# Substitutions in a nanobody designed against a Fulvivirga response regulator

The target is a response regulator from Fulvivirga, possibly a single domain of a larger protein. The site is a surface of helices, loops and a short stretch of strand in its C-terminal half, with both hydrophobic and charged side chains. The binder is a 124-residue nanobody, numbered sequentially rather than by an antibody scheme. Every structure and binding effect described here is a computational prediction, not a measurement.

Target sequence: MKPIILVIEDDEPLGWLIEKVLNNDFNVTIKREGVTAMEWLLEGNIPELILCDFVLPKISGLDFLQNLTKSGVFKEIPVIMYTSHVDEQLKQNCFEAGALEVIEKPFDPPKLIKTINEIIKAENNVKY

Starting nanobody: QVQLQESGGGLVQAGESLRLSCAASGGTSSIRTMGWFRQAPGKEREFVASISLLLGRTYAMDFVKGRFTISRDNSKNTLYLQMNSLKPEDTAVYYCAASRTHGRGTSEELYDYWGQGTQVTVSS

Computed backbone of the complex, before any changes:
Amino acid sequence: MKPIILVIEDDEPLGWLIEKVLNNDFNVTIKREGVTAMEWLLEGNIPELILCDFVLPKISGLDFLQNLTKSGVFKEIPVIMYTSHVDEQLKQNCFEAGALEVIEKPFDPPKLIKTINEIIKAENNVKY
Amino acid sequence: QVQLQESGGGLVQAGESLRLSCAASGGTSSIRTMGWFRQAPGKEREFVASISLLLGRTYAMDFVKGRFTISRDNSKNTLYLQMNSLKPEDTAVYYCAASRTHGRGTSEELYDYWGQGTQVTVSS
Repeated sequence: MKPIILVIEDDEPLGWLIEKVLNNDFNVTIKREGVTAMEWLLEGNIPELILCDFVLPKISGLDFLQNLTKSGVFKEIPVIMYTSHVDEQLKQNCFEAGALEVIEKPFDPPKLIKTINEIIKAENNVKY
Repeated sequence: QVQLQESGGGLVQAGESLRLSCAASGGTSSIRTMGWFRQAPGKEREFVASISLLLGRTYAMDFVKGRFTISRDNSKNTLYLQMNSLKPEDTAVYYCAASRTHGRGTSEELYDYWGQGTQVTVSS
């Protein structure tokens, strides 16, 4: 079965593009807000990886990540943050909050797929 | 459950080197980040360096940058801290710690498992 990726992105055209890029290799679930993403997780859905936009309505992607990391159940899920405005302090804050990687928009589709596959492979090796 | 055991501490003179080891055992498959903290007499415990296990990314505080190197055995069982050019202000009990969270992990609160510590004393 294809690995499940949770994508948190409020911009519908970008969300559709990300899904199109990833669907050949992954089962993609898209949520438009951090709250609905957390509700999806609490329903017992556990993705192999979360791809999270930094700028989201209501709560930021960083707020979502901080909440995830404080949870006992979800803090092991690898998170990639992505953002248009790379600021060294922003990257440091993301890494401190528990992000595995921070990538800049616009992304390169083959590179994104490669990065996700490398993380999932590494995660499987840790679990053995 | 997860147990961490530090070794390699001791008494050295300023300018010398030490290598600390941390052996991890038990249910280690959930560990995602490992790190070193230290506590000098009368001070709060402070972050020194960490390594992310999935990507091997390391981070060290500025006060040890270029002098201390964190690394991990390929077998995934042992964490190291190579301490070069030691100064008297590096005198402390050094603790190995492990976290189920990814990322840099500089805050004690993010670490789930702790060793008992090993003493490093640097004389002038």

In the starting model, the nanobody's CDR1 touches target E123 and K127. CDR2 covers target F95, L100, E101, A122 and E123, while CDR3 runs from target T69, K75, E76 and P78 to F95 and E96. Each round makes substitutions in the current lead, initially this starting design, and is compared with that lead.

Round 1. By the model's reckoning, the S52E and R100A variant is a stronger binder than the starting design. In CDR2, S52 only grazes target L100, whereas the longer E52 packs against it. In CDR3, A100 keeps contact with target K75 without placing a positive charge beside it, as R100 does. Binder R104 also gains a hydrogen bond to target Q92 and a salt bridge to E96, while binder H102 leaves target P78. Better packing and less repulsion may both contribute. The variant becomes the current lead.

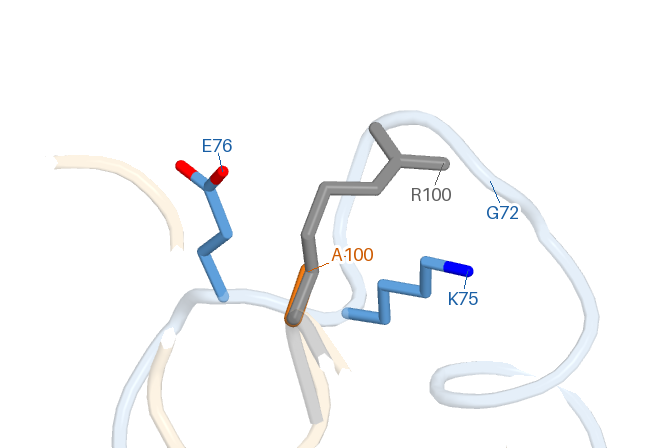
R100A beside target G72, K75 and E76, with the old side chain gray, the new one orange and target residues blue. Only one of the repeated predictions is pictured each time, with dashes for its possible hydrogen bonds; only those that persist from model to model count as bonds in the text.

Round 2. With E52D and S107D present, the binder's predicted hold on the target loosens greatly. D52 keeps the charge of glutamate but is one carbon shorter and scarcely reaches target L100. In CDR3, the backbone hydrogen bond from position 107 to target E96 disappears, perhaps because aspartate is repelled by that acid. Binder R57 also leaves target F95, and R104 loses its bonds to Q92 and E96. Neither substitution is kept.

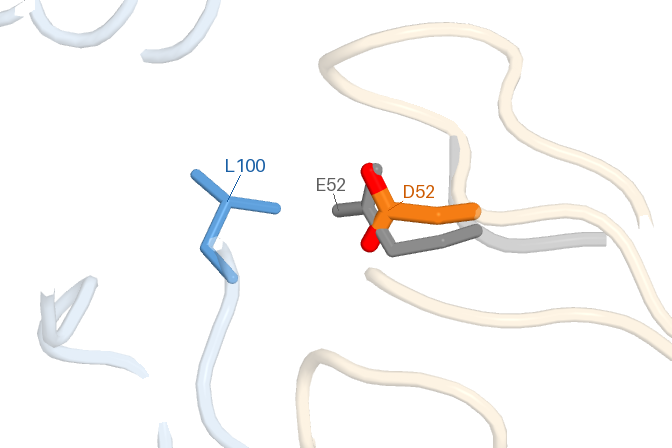
E52D beside target L100.

Round 3. For R57N with G103S, the computed result is approximate parity with the current lead. R57, in CDR2, packs against target F95, hydrogen-bonds to the L100 backbone and forms a salt bridge with E101; N57 has only a hydrogen bond to E101. In CDR3, S103 bonds to the backbone of target E96, where glycine makes little contact. Binder L55 and T101 gain packing, while R104 and T106 lose polar contacts. Gains and losses may cancel, and the lead is unchanged.

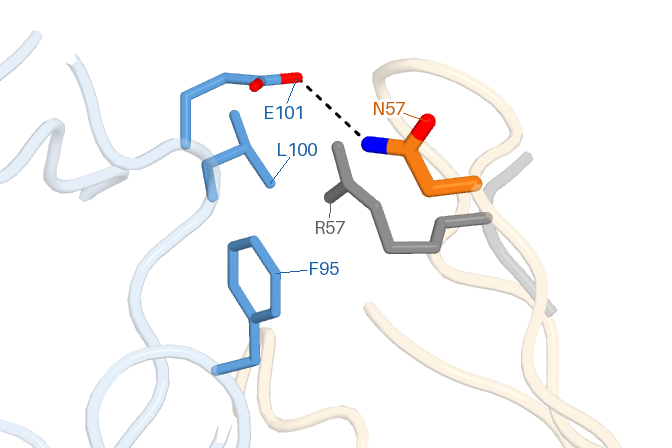
R57N with target F95, L100 and E101.

Round 4. The pair S30D and D112T is predicted to impair binding severely. The model cannot place this variant reliably, so only the old contacts are informative. In CDR1, S30 lies just within reach of target E76, which could repel an aspartate. In CDR3, D112 forms a salt bridge with target K75 that threonine cannot replace. Either could explain the loss, and both are discarded.

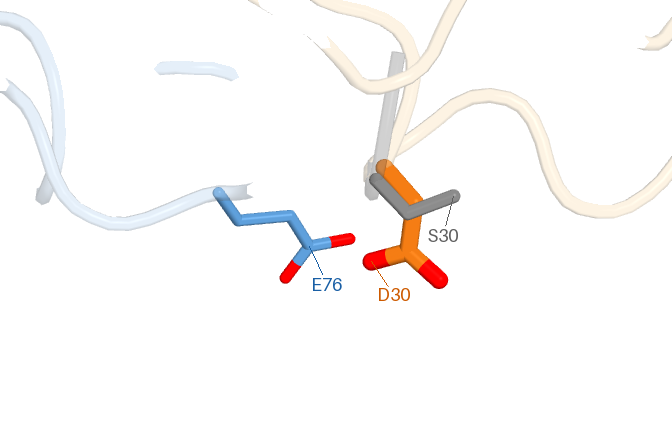
S30D near target E76.

Round 5. By the model's reckoning, the S29D and L54A variant is a much weaker binder than the current lead. Its position on the target is uncertain. In the lead, S29 of CDR1 rests against target K127, and L54 of CDR2 packs among L100, A122, E123 and V126. Alanine would leave much of that space empty, a plausible cause, although S29D may share responsibility. The lead stands.

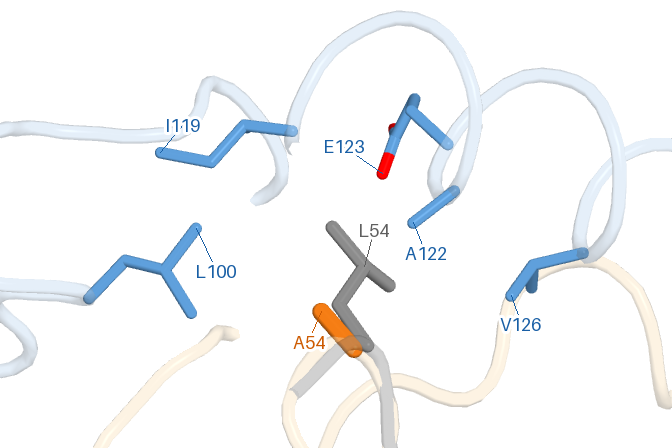
L54A with target L100, I119, A122, E123 and V126, the variant laid onto the earlier design's pose.

Round 6. With G105D present, the modelled hold on the target loosens. This CDR3 glycine lightly touches target F95 and E96, and aspartate retains only the slight contact with E96. Binder R104 loses its salt bridge to E96, T106 loses its backbone bond to the same residue, and L54 comes off target L100. New packing by binder T101 and H102 does not compensate. An acid beside E96, or the loss of glycine's flexibility, probably disturbs the loop. G105 stays.

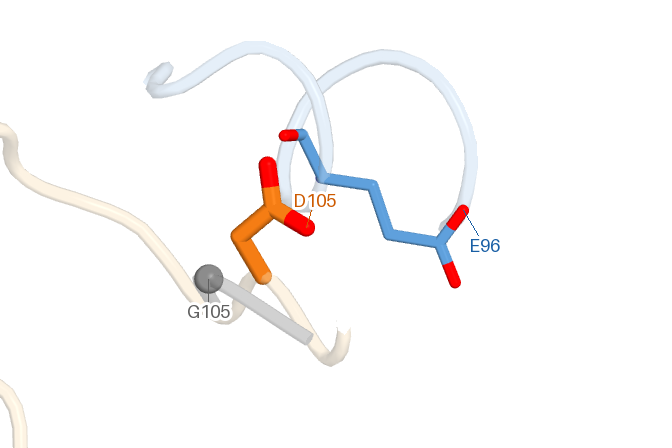
G105D beside target E96.

Round 7. For T101S, the predicted result is about level with the current lead. Removing a methyl group from this CDR3 residue exchanges packing on target T69 for packing on K75, and binder H102 regains target P78. Either small hydroxyl side chain appears to fit, and the lead keeps T101.

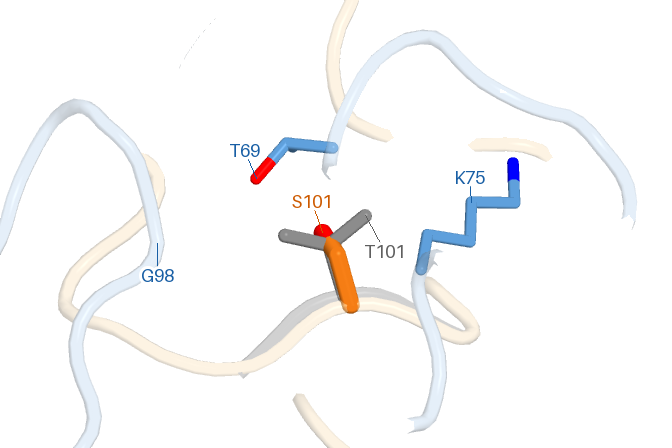
T101S with target T69, K75 and G98.

Round 8. The pair M34V and R104V is predicted to improve binding. M34, in CDR1, has no lasting target contact, but V34 packs against the target's C-terminal Y128. Binder A24 and I31 join it, and C22 makes a backbone hydrogen bond to Y128. Position 34 normally faces the nanobody core, so the smaller valine may make room for the tyrosine, an unusual arrangement that deserves caution. In CDR3, V104 keeps the backbone hydrogen bond and packing with target F95, and packs against E96. The arginine's bonds to Q92 and E96 are lost, as are the hydrogen bonds from binder T106 to E96. New burial seems to outweigh these losses, though the substitutions are not tested separately. Both enter the current lead.

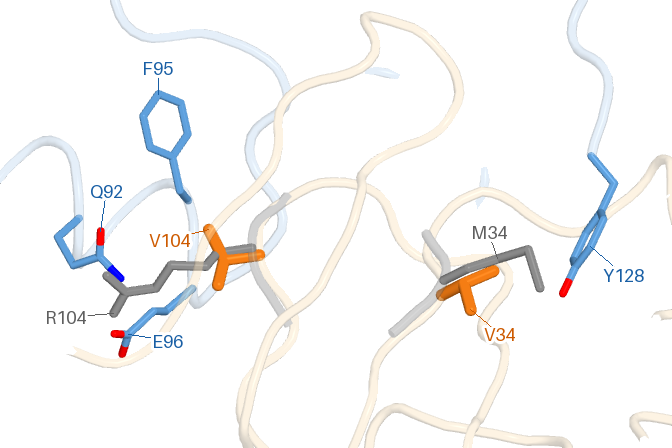
R104V and M34V with target Q92, F95, E96 and Y128.

Round 9. By the model's reckoning, the I31V and R57Y variant binds far more weakly than the current lead. V31 still touches target Y128, with one carbon fewer to offer. Y57 packs against target E101 and hydrogen-bonds to it, but loses the salt bridge and the contacts with F95 and the L100 backbone. Since the R57N variant loses these too and holds level, tyrosine's bulk or a looser fit around Y128 may also matter. Neither is kept.

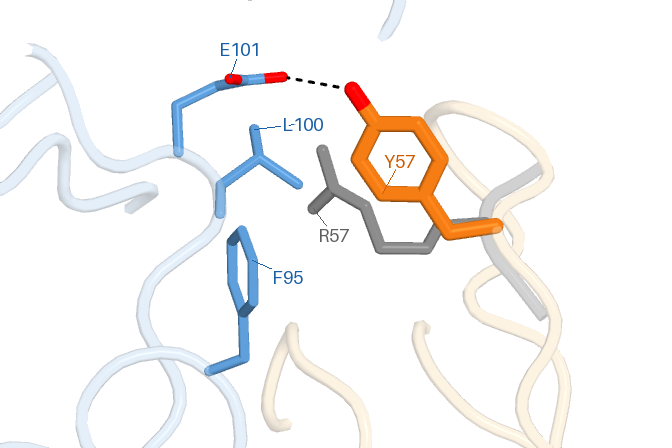
R57Y with target F95, L100 and E101.

Round 10. With L55D and R57D present, the predicted hold loosens drastically, and no dependable bound structure emerges. These CDR2 substitutions replace a leucine lying on target L100 with a charged group, and turn the salt-bridge partner of target E101 into a like charge. Both are chemically unfavorable and may act together. The lead is retained.

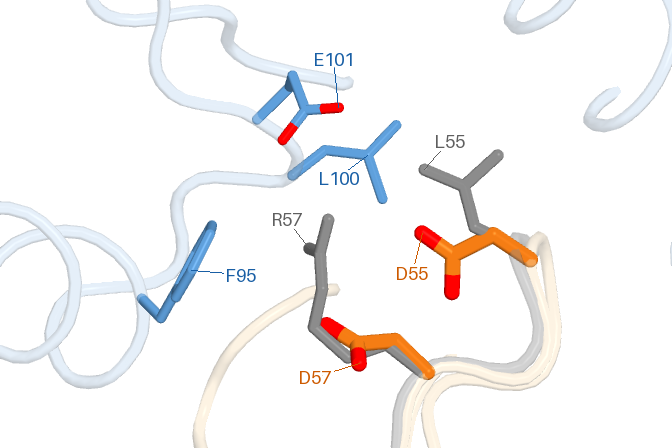
R57D and L55D with target F95, L100 and E101, the variant laid onto the earlier design's pose.

Round 11. For H102F with V104L, the computed result is a large loss relative to the current lead. F102 packs against target E76, I77, P78 and L100, but cannot make the histidine's hydrogen bond to the E76 backbone. L104 keeps both interactions with target F95 and loses E96. Binder R32 also loses its salt bridge to target E123. The larger hydrophobic side chains may displace CDR3 enough to disrupt neighboring polar contacts. Both are dropped.

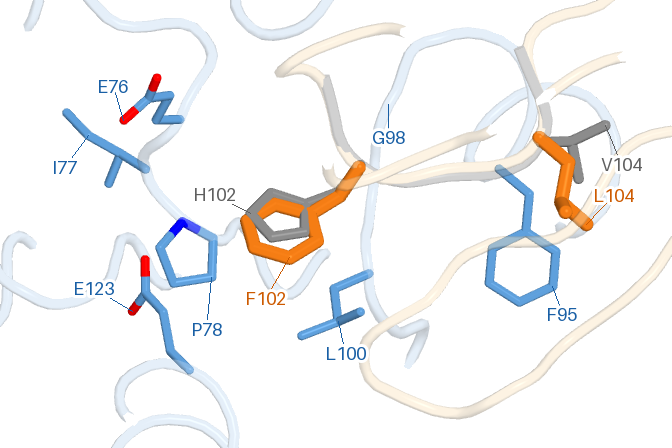
H102F and V104L with target E76, I77, P78, F95, G98, L100 and E123.

Round 12. L54I is predicted to improve binding. Isoleucine contacts the same target residues as leucine: L100, A122, E123 and V126. Binder R32 adds packing against target E123, while H102 loses its bond to the E76 backbone. These shifts do not clearly explain the gain, but the β-branched side chain may fit the patch more closely. I54 joins the current lead.

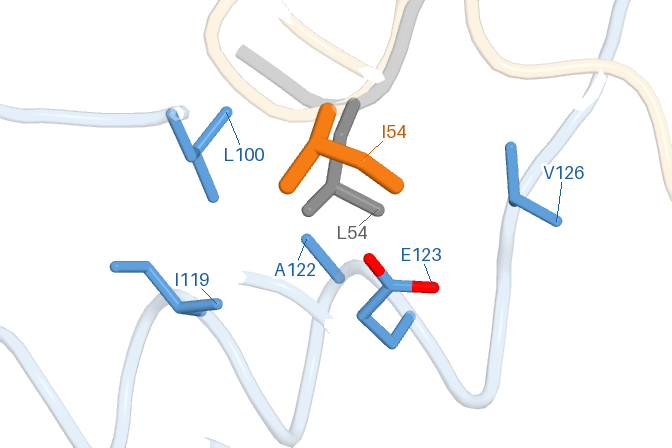
L54I with target L100, I119, A122, E123 and V126.

Round 13. By the model's reckoning, the R57K and D112N variant is a weaker binder than the current lead. K57 preserves the salt bridge to target E101 but, lacking arginine's broad guanidinium group, makes neither the F95 contact nor the bond to the L100 backbone. Neutral N112 gives up the salt bridge to target K75 and only brushes it. Either conservative change could account for the loss, and neither is kept.

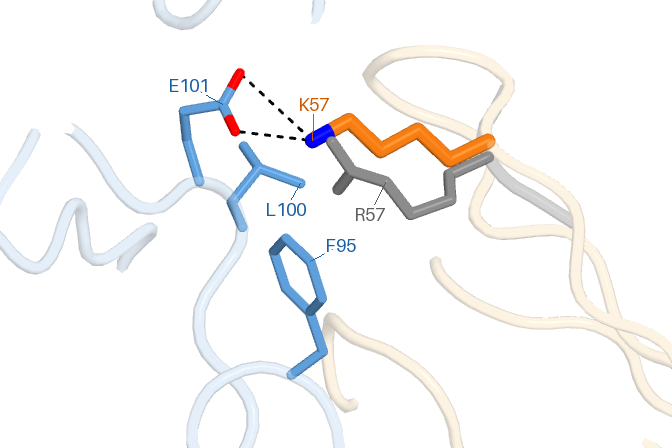
R57K with target F95, L100 and E101.

Round 14. With A100R present, the predicted hold stays about the same. A100 packs against target E76. The restored arginine adds a salt bridge to E76 and packing against K75, but again brings a like charge near K75, so attraction and repulsion may balance. This hints that S52E matters more in round 1, although the background now differs. The lead keeps A100.

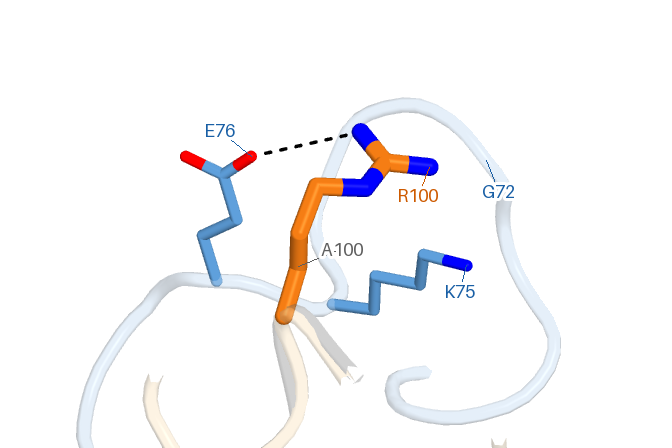
A100R with target G72, K75 and E76.

Round 15. For R32L with T106R, the modelled result is a large loss relative to the current lead. R32, in CDR1, forms a salt bridge with target E123 and packs against E123 and V126; L32 touches E76 instead. In CDR3, R106 replaces packing on target E96 with a salt bridge. Binder H102 regains its bond to the E76 backbone, and framework N74 loses one to the backbone of target Y128. The new salt bridge seems a poor exchange for the contacts of R32, and both substitutions are discarded.

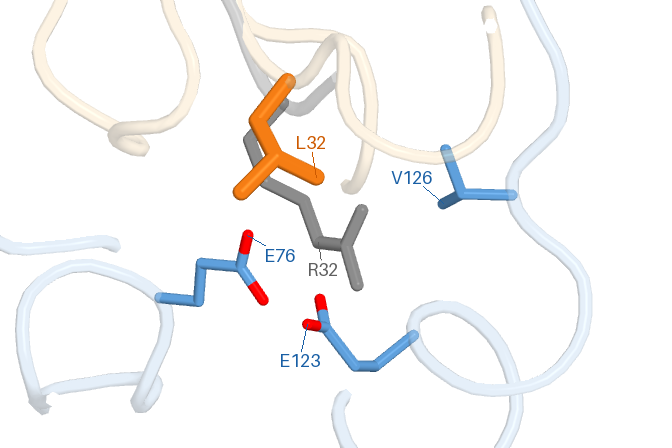
R32L with target E76, E123 and V126.

Round 16. The pair R32E and T101L is predicted to impair binding severely, leaving no reliable placement on the target. E32 would face target E123 with a like charge in place of a salt bridge. L101 would put a larger, nonpolar side chain against target T69 and K75, where threonine and serine both fit. Repulsion and crowding are both plausible, and the lead is unchanged.

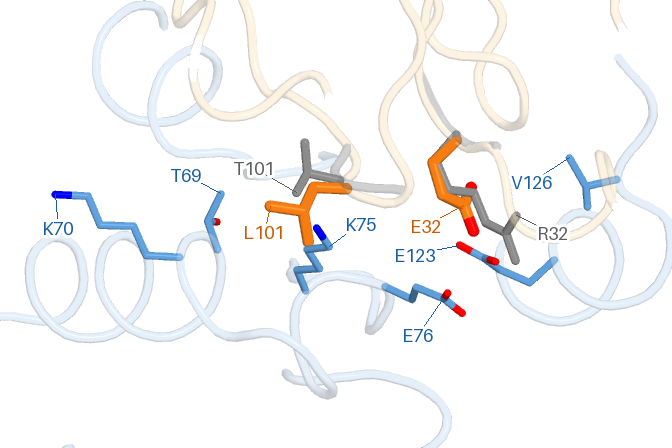
R32E and T101L with target T69, K70, K75, E76, E123 and V126, the variant laid onto the earlier design's pose.

Round 17. By the model's reckoning, the R57F and G103H variant is a far weaker binder than the current lead. F57 packs against target L100 and E101 without any of arginine's polar bonds, and H103 presses on target G98. The nanobody shifts, bringing I54 to target E118 and L55 to T115 and E118, while C22, A24 and I31 lose target Y128. The two rings may be too bulky for the earlier arrangement. Neither is kept.

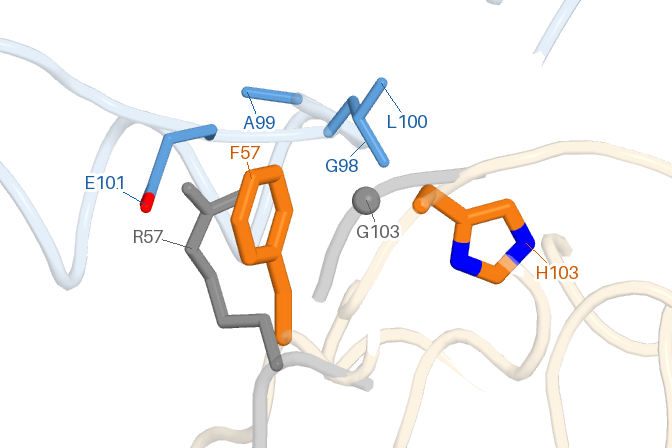
R57F and G103H with target G98, A99, L100 and E101, the old binder laid onto the new pose.

The best design overall is that of round 12, carrying M34V, S52E, L54I, R100A and R104V. It is predicted to bind far better than the starting nanobody, and its interface is modelled with confidence.

Final nanobody: QVQLQESGGGLVQAGESLRLSCAASGGTSSIRTVGWFRQAPGKEREFVASIELILGRTYAMDFVKGRFTISRDNSKNTLYLQMNSLKPEDTAVYYCAASATHGVGTSEELYDYWGQGTQVTVSS

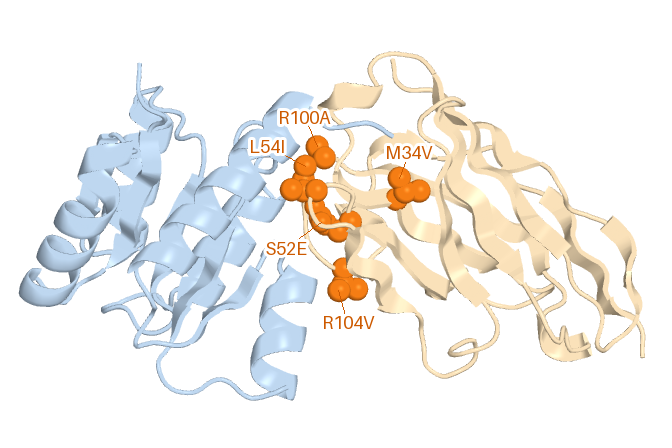
The whole final complex, with the target pale blue, the binder pale orange and side chains that differ from the start as orange spheres.

The predictions favor close hydrophobic packing bordered by matched charges. Target L100 is covered by binder E52, I54, L55 and H102, with isoleucine preferred to leucine at 54 and the longer glutamate apparently suiting 52. Binder V104 lies against target F95 and holds it by a backbone hydrogen bond. Target Y128 sits among binder C22, A24, I31, V34, L53 and L79, the feature most in need of experimental confirmation. Around these, the favored designs pair binder R32 with target E123, R57 with E101 and D112 with K75. Position 100 accepts alanine or arginine, 101 accepts threonine or serine, and 105 prefers glycine to aspartate.

The predictions disfavor acids near target E76, E96, E101 and E123, loss of hydrophobic bulk at binder 54 and 55, aromatic rings at 57 and larger side chains across 101–104. Most of these warnings come from paired substitutions, so they are firmer as a pattern than for any single position.